Biochemist: The target is a bacterial DUF169 domain-containing protein: MMKVTDFKEKLSIFNKFGFEIPPVALKFSPTKPQGLEQLDGVLDFCEMLPEAQKGKSFYATKENFSCVAPFLLGMKEGDPVFESGCVGPFLGAFKDSKANQRVYYTIPKLHRGTVNYVMFSPIDDLNFDPHVLIFTAKVNQAEIILRGLSYDNGKMWIAKGTTVIACAWLFIYPYLTGEINFTITGLGFGMRARRLFPEGLILLSIPSDRLAQLVNNLKEMPWQPISYSLGREGHKRRVKEITQQIKKELGLEE

The starting minibinder is: MSKEITIEMFYDEENDRIIIRFADGAELPMKTGVKKGTLSIEADGDLYQFERKGNKLYVKRVEKEEYVEVGDVEEIKKKKIKRTVLLP

The two are predicted to dock like this:
Amino acid sequence: MMKVTDFKEKLSIFNKFGFEIPPVALKFSPTKPQGLEQLDGVLDFCEMLPEAQKGKSFYATKENFSCVAPFLLGMKEGDPVFESGCVGPFLGAFKDSKANQRVYYTIPKLHRGTVNYVMFSPIDDLNFDPHVLIFTAKVNQAEIILRGLSYDNGKMWIAKGTTVIACAWLFIYPYLTGEINFTITGLGFGMRARRLFPEGLILLSIPSDRLAQLVNNLKEMPWQPISYSLGREGHKRRVKEITQQIKKELGLEE
Amino acid sequence: MSKEITIEMFYDEENDRIIIRFADGAELPMKTGVKKGTLSIEADGDLYQFERKGNKLYVKRVEKEEYVEVGDVEEIKKKKIKRTVLLP
């Protein structure tokens, strides 16, 4: 378990990216947070991310949501209209109710008593031990982060999502699974319809338990490897030269 | 119609997670610290829903009502468990 001071120190490397949209930390809590004010008003869950990106630190409880997120967070019982799958076809998001229903069966959910409060803060003002970090990144910034996650282990990147309910995939899925997730801005019918983000960016969510590994890799790896500046033919030549040297060292030329 | 599935459940100590692995290689990770929740996974053409209640793990096919108990987190932490279960 990482203390807030240690966490802020590890997060300083992200200043090197120059994110135009500030990274945000989020936490799920059963107990009332200390040192945070309640969100003033009512927002959809996905709308709370931009509020934190503007520099606000806050918590939200059941009364602060204007969407289905309280059901996903275990704060409310399910809604038969929501679960019927009929809304999506009327909005043009799905062909029929069965396609829409599959989303509700697929999305990650928290159960009653797990979460009564959801906390948001820009990472620069963080005063709690977060569960998830959210980056709104340019493609080249996201590429560096993704390489950092794989740098020492070579593991695949897997992104999961559905046409609607992006908040389940960005905020809840990493908390429940310890897996990263990512999507594009403009994906997720509701986020697009609300125009929450500039298009062409990557929304990347990283569980905090991956942070130490990520930060260590980002400190060790080249962010701009030489191959990126050599051009196509230069890179091919470099790979051939390296391959030939390795064959020689391994005794495979004979 | 009933379906038989085979899953392996093991502990990922580095990340403090239970990994549920299906015969086709699909994996569902679950953090041990979150004791109540539901996650779904597509495996072998079907959609399965896993529910955690405290230390107990349950699974069902998503369109069915009956959950079947498949494991206990504390037991899985001690050793890998392979189960074949019949789901309604």
């Amino acid at each position: 378990m990482m203390k807030v001071t240690d966490f802020k120190e590890k997060l300083s490397i992200f200043n090197k990216f120059g994110f135009e949209i500030p990274p945000v930390a989020l936490k799920f809590s059963p107990t009332k947070p200390q040192g945070l004010e309640q969100l003033d008003g009512v927002l959809d869950f996905c709308e709370m991310l931009p509020e934190a990106q503007k520099g606000k630190s806050f918590y939200a409880t059941k009364e602060n949501f204007s969407c289905v997120a309280p059901f996903l967070l275990g704060m409310k019982e399910g809604d038969p209209v929501f679960e019927s799958g009929c809304v999506g076809p009327f909005l043009g998001a799905f062909k029929d109710s069965k396609a829409n229903q599959r989303v509700y069966y697929t999305i990650p959910k928290l159960h009653r008593g797990t979460v009564n409060y959801v906390m948001f803060s820009p990472i620069d003002d963080l005063n709690f031990d977060p569960h998830v970090l959210i980056f709104t990144a340019k493609v080249n910034q996201a590429e560096i982060i993704l390489r950092g996650l794989s740098y020492d282990n070579g593991k695949m990147w897997i992104a999961k999502g559905t046409t609607v309910i992006a908040c389940a995939w960005l905020f809840i899925y990493p908390y429940l699974t310890g897996e990263i997730n990512f999507t594009i801005t403009g994906l997720g019918f509701g986020m697009r319809a609300r125009r929450l983000f500039p298009e062409g960016l990557i929304l990347l969510s990283i569980p905090s338990d991956r942070l130490a590994q990520l930060v260590n890799n980002l400190k060790e790896m080249p962010w701009q490897p030489i191959s990126y500046s050599l051009g196509r033919e230069g890179h091919k030549r470099r790979v051939k030269e390296i391959t030939q040297q390795i064959k020689k060292e391994l005794g495979l030329e004979e | 119609m009933s379906k038989e599935i085979t899953i392996e459940m093991f502990y990922d100590e580095e990340n403090d997670r239970i990994i549920i692995r299906f015969a086709d290689g699909a994996e569902l990770p679950m953090k041990t610290g979150v004791k109540k929740g539901t996650l779904s996974i597509e495996a072998d053409g079907d959609l399965y829903q896993f529910e955690r209640k405290g230390n107990k793990l349950y699974v069902k096919r998503v369109e069915k009502e009956e959950y079947v108990e498949v494991g206990d987190v504390e037991e899985i932490k001690k050793k890998k468990i392979k189960r074949t279960v019949l789901l309604p």

Structural biologist: All structures here are generated by a model, and the binding effects are predicted from them rather than measured.

Biochemist: What happens when the binder's Met30 is mutated to Gln?

Structural biologist: Predicted affinity decreases. Either side chain, on strand 3, only grazes the target's Leu176, and the small shifts in contacts nearby don't explain the loss. The starting design remains the template, the best design so far, on which the next variant is built.

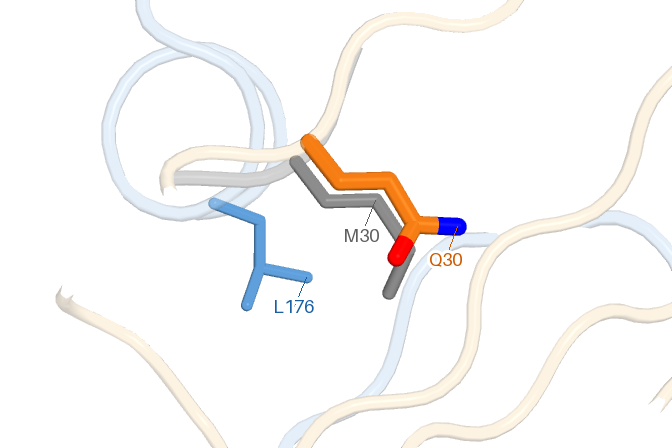
Met30 to Gln beside the target's Leu176, with the old side chain gray, the new one orange and the target blue. In every panel, a dashed line is a polar contact in that particular model; the description keeps to bonds found in a majority of the models.

Biochemist: What about Lys36 to Asn, Leu39 to Val and Glu51 to Tyr together?

Structural biologist: That variant is a better predicted binder. On strand 4, Asn36 keeps the lysine's contacts with the target's His111 and Thr114 and adds a backbone-to-backbone hydrogen bond with His111. The shorter Val39 still meets the target's Leu176 and Thr177 but loses Pro108. On strand 5, Tyr51 lies against His111 as the glutamate did, and the binder's Gln49 gains a hydrogen bond to the backbone of the target's Tyr105. An aromatic ring may suit the histidine, but no single mutation can take the credit. All three enter the template.

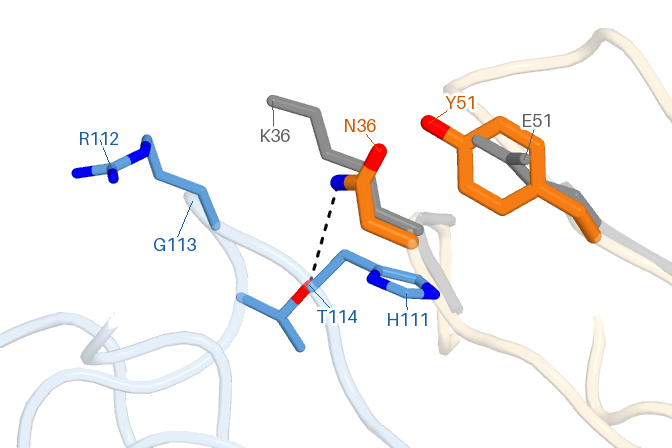
Lys36 to Asn and Glu51 to Tyr, with the target's His111 through Thr114.

Biochemist: And Gly33 to His with Asn36 to Lys?

Structural biologist: Predicted binding is much weaker. In a binder loop where glycine had no stable partner, His33 rests against the target's Tyr175 and hydrogen-bonds to its backbone. Lys36 makes the same contacts as the asparagine. The contacts therefore don't account for the drop, and neither mutation is kept.

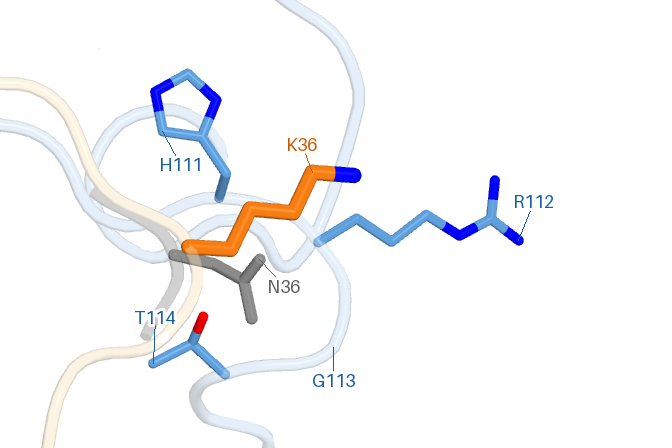
Asn36 to Lys alongside the target's His111 through Thr114.

Biochemist: How does Arg17 to Gln fare with Asn36 to Lys and Gly37 to Ser?

Structural biologist: The modelled interface deteriorates sharply. On strand 2, Gln17 preserves the hydrogen bond to the backbone of the target's Thr177, but the arginine's salt bridge with Glu179 becomes a hydrogen bond. Ser37 settles against the target's Leu176, and contacts at binder position 36 are unchanged. Losing the charge pair may be costly, although both this variant and the previous one restore Lys36, so the lysine is also suspect. The template stays.

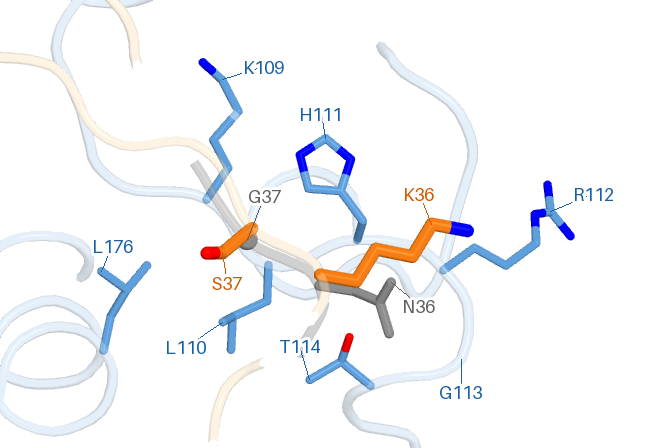
Asn36 to Lys and Gly37 to Ser, with the target's Lys109 through Thr114 and Leu176.

Biochemist: What do Thr6 to Asn and Gly37 to Phe do?

Structural biologist: They are predicted to boost binding. Gly37, on strand 4, only skimmed the target, whereas the phenylalanine sits against the target's Leu110 and Leu176. The binder's Val39 also reaches the target's Pro108, while its neighbour Thr38 lets go of His111. Covering two leucines with a hydrophobic ring is the likely benefit, since position 6, on strand 1, has no lasting target contact either way, but the mutations aren't tested apart. Both are carried forward.

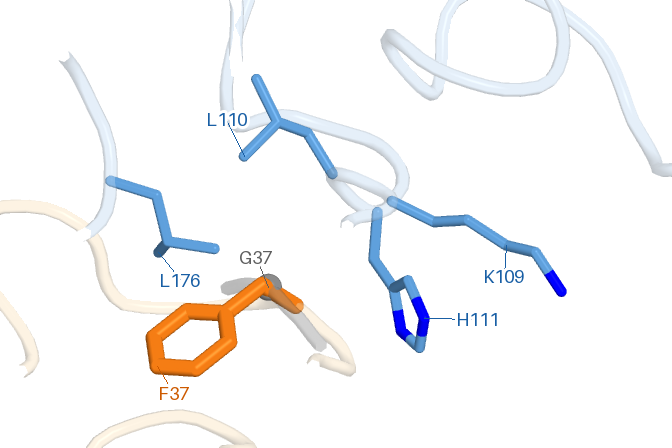
Gly37 to Phe among the target's Lys109, Leu110, His111 and Leu176.

Biochemist: What about Lys31 to Leu with Tyr51 to Arg?

Structural biologist: This is a far poorer predicted binder. On strand 3, Leu31 retains the backbone hydrogen bond with the target's Leu176 and still lies along Leu176, Thr177 and Gly178, but it cannot form the lysine's salt bridge with Asp209. Arg51 hardly reaches the target's His111, where the tyrosine rested. Either loss could matter, and the template is unchanged.

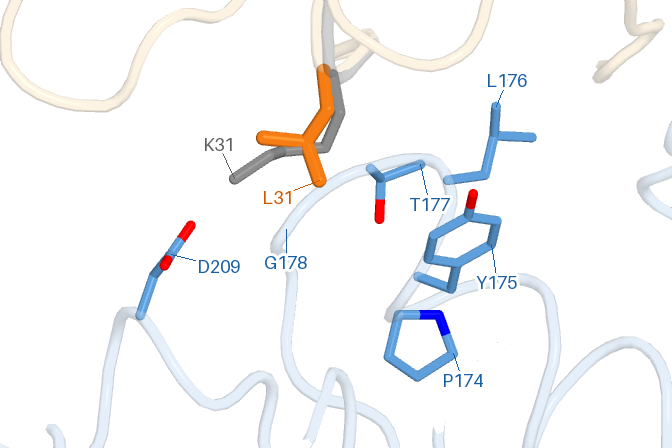
Lys31 to Leu, with the target's Pro174 through Gly178 and Asp209.

Biochemist: And Val34 to Phe plus Thr38 to Asn?

Structural biologist: Predicted affinity decreases steeply. The variant can't be placed reliably on the target, so its contacts are unknown. In the template, the loop residue Val34 nestles against the target's Tyr175 and Leu176, and Thr38 pairs its backbone with the target's Lys109. Phenylalanine might be too bulky there, or asparagine might support strand 4 less well than the beta-branched threonine. Both mutations are dropped.

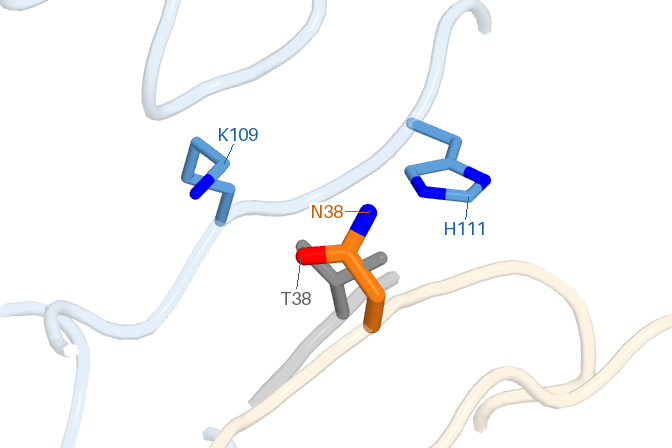
Thr38 to Asn, with the target's Lys109 and His111.

Biochemist: How do Arg17 to Pro and Leu47 to Glu turn out?

Structural biologist: They are predicted to diminish binding. Pro17 gives up both of the arginine's links, to the target's Thr177 and Glu179, and proline generally fits strands poorly. On strand 5, Glu47 replaces the leucine's packing against the target's Arg102 with a salt bridge and hydrogen-bonds to Thr106. Arg102 also switches from the binder's Glu42 to Glu63, and the binder's Thr38 regains the target's His111. The loss at position 17 plausibly outweighs these gains, and the template stands.

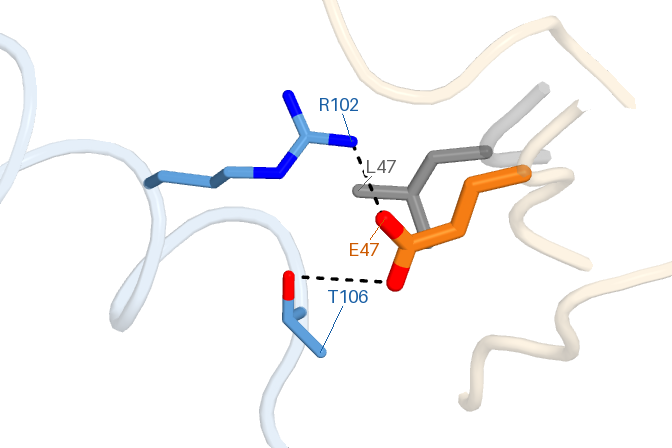
Leu47 to Glu near the target's Arg102 and Thr106.

Biochemist: What comes of Asn36 to Pro, Phe37 to Val and Leu47 to Ile?

Structural biologist: Predicted binding is far weaker, and no dependable bound arrangement emerges. Proline lacks an amide hydrogen and restricts the backbone, so it could disrupt Asn36's pairing with the target's His111. Valine may be too short to span the target's Leu110 and Leu176, and isoleucine could fit differently against its Arg102. These are only inferences from the template, which takes none of the three.

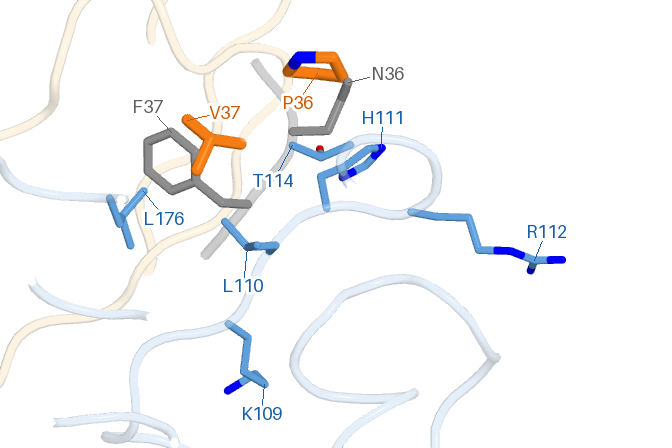
Asn36 to Pro and Phe37 to Val, with target residues including Leu110, His111, Thr114 and Leu176.

Biochemist: What about Ser40 to Gln alone?

Structural biologist: The modelled interface deteriorates greatly. Gln40, on strand 4, keeps the serine's hydrogen bond to the backbone of the target's Tyr105 and its contact with Thr106, and even adds packing against Tyr105. Nearby, however, the binder's Val39 loses the target's Pro108, and the binder's Glu42 and Leu47 both lose Arg102. The longer side chain seems to push its neighbours off the target, so Ser40 stays.

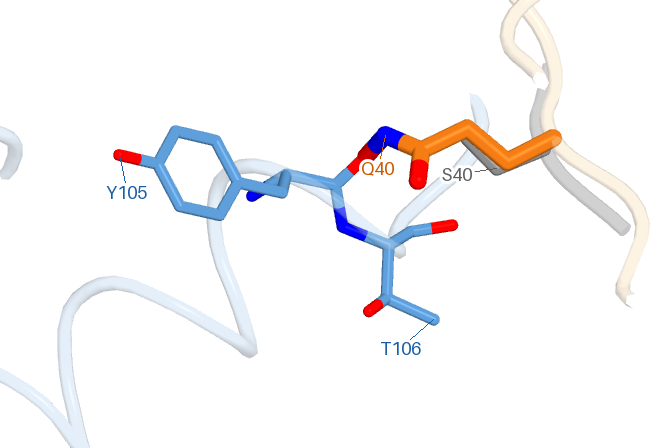
Ser40 to Gln beside the target's Tyr105 and Thr106.

Biochemist: And Leu47 to Tyr?

Structural biologist: Predicted affinity is essentially unchanged. Tyr47 still leans on the target's Arg102 and also reaches Thr106. The binder's Glu63 takes over the Arg102 salt bridge from Glu42 and touches the target's Tyr105. It looks like an even exchange, and the template keeps Leu47.

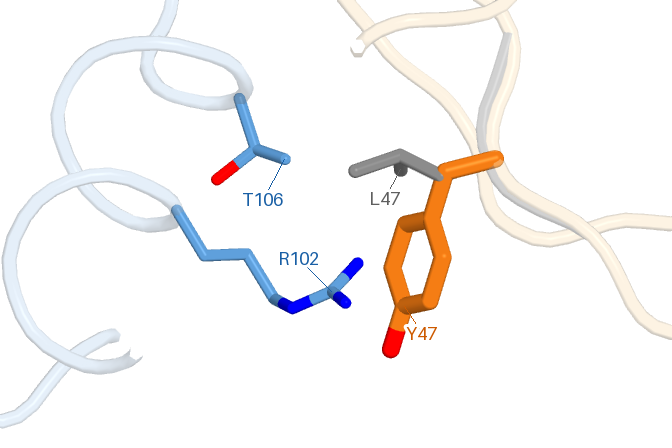
Leu47 to Tyr, with the target's Arg102 and Thr106.

Biochemist: What does Lys31 to Glu do?

Structural biologist: It makes a much poorer predicted binder. The backbone hydrogen bond and the packing along the target's Leu176 through Gly178 survive, but a negative charge now sits beside the target's Asp209, where the lysine formed a salt bridge. Turning attraction into repulsion is the probable cause, and Lys31 is retained.

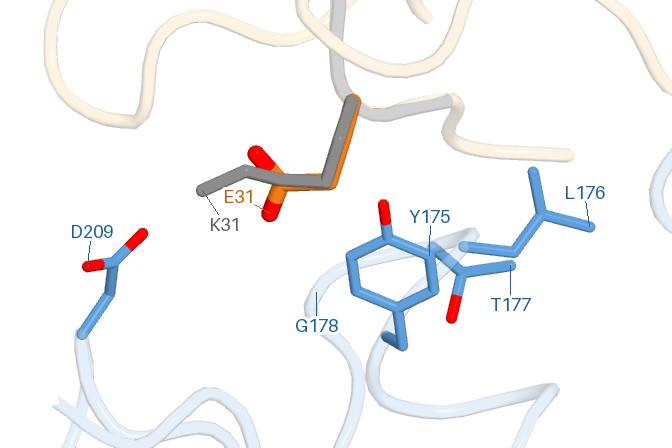
Lys31 to Glu near the target's Tyr175 through Gly178 and Asp209.

Biochemist: How about Val39 to Leu?

Structural biologist: Predicted affinity increases. Valine touched the target's Pro108 and Leu176, whereas leucine keeps Pro108 and trades Leu176 for Tyr173 and Thr177. Its extra reach probably fills this patch better. This restores the starting residue, which suggests that valine was only a passenger in the earlier triple mutation, though the surroundings have since changed. Leu39 joins the template.

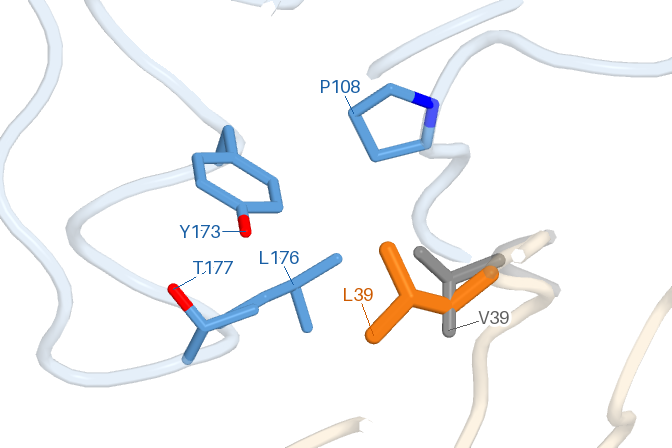
Val39 to Leu among the target's Pro108, Tyr173, Leu176 and Thr177.

Biochemist: And Lys31 to Ala?

Structural biologist: Predicted binding is weaker. Ala31 holds the backbone hydrogen bond with the target's Leu176 but loses both the packing and the Asp209 salt bridge, while the binder's Leu39 picks up Leu176. The decline is milder than with glutamate, consistent with removing an attraction without adding a repulsion. The template keeps its lysine.

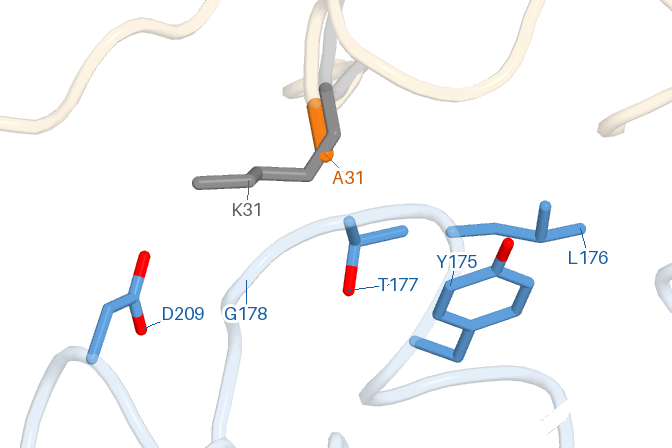
Lys31 to Ala, with the target's Tyr175 through Gly178 and Asp209.

Biochemist: Which design is best overall?

Structural biologist: The one carrying Thr6 to Asn, Lys36 to Asn, Gly37 to Phe and Glu51 to Tyr. It is a far better predicted binder than the start, with a confidently modelled interface.

Its sequence is: MSKEINIEMFYDEENDRIIIRFADGAELPMKTGVKNFTLSIEADGDLYQFYRKGNKLYVKRVEKEEYVEVGDVEEIKKKKIKRTVLLP

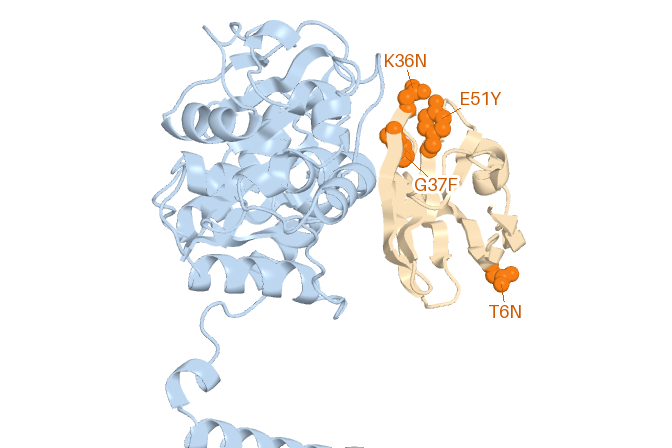
The final complex, with the target pale blue, the binder pale orange and side chains that differ from the start as orange spheres.

Biochemist: So what does this target want from a binder?

Structural biologist: The predictions favor a strand that pairs its backbone with the target's Lys109 and His111, here through Thr38 and Asn36. Around it they favor hydrophobic side chains: Phe37 against the target's Leu110 and Leu176, Leu39 against its Pro108, Tyr173 and Thr177, and Val34 against its Tyr175 and Leu176. Tyr51 covers the target's His111, though its own contribution isn't isolated.

They also favor complementary charges, most clearly the binder's Lys31 facing the target's Asp209, and probably Arg17 facing the target's Glu179. Binder position 40 does better with a small serine, while position 47 accepts leucine or tyrosine.

They argue against removing or reversing the charge at position 31, and against glutamine at 30 or 40. With less certainty, because these mutations came in combinations, they disfavor proline in the contacting strands, lysine at 36, and phenylalanine at 34 together with asparagine at 38.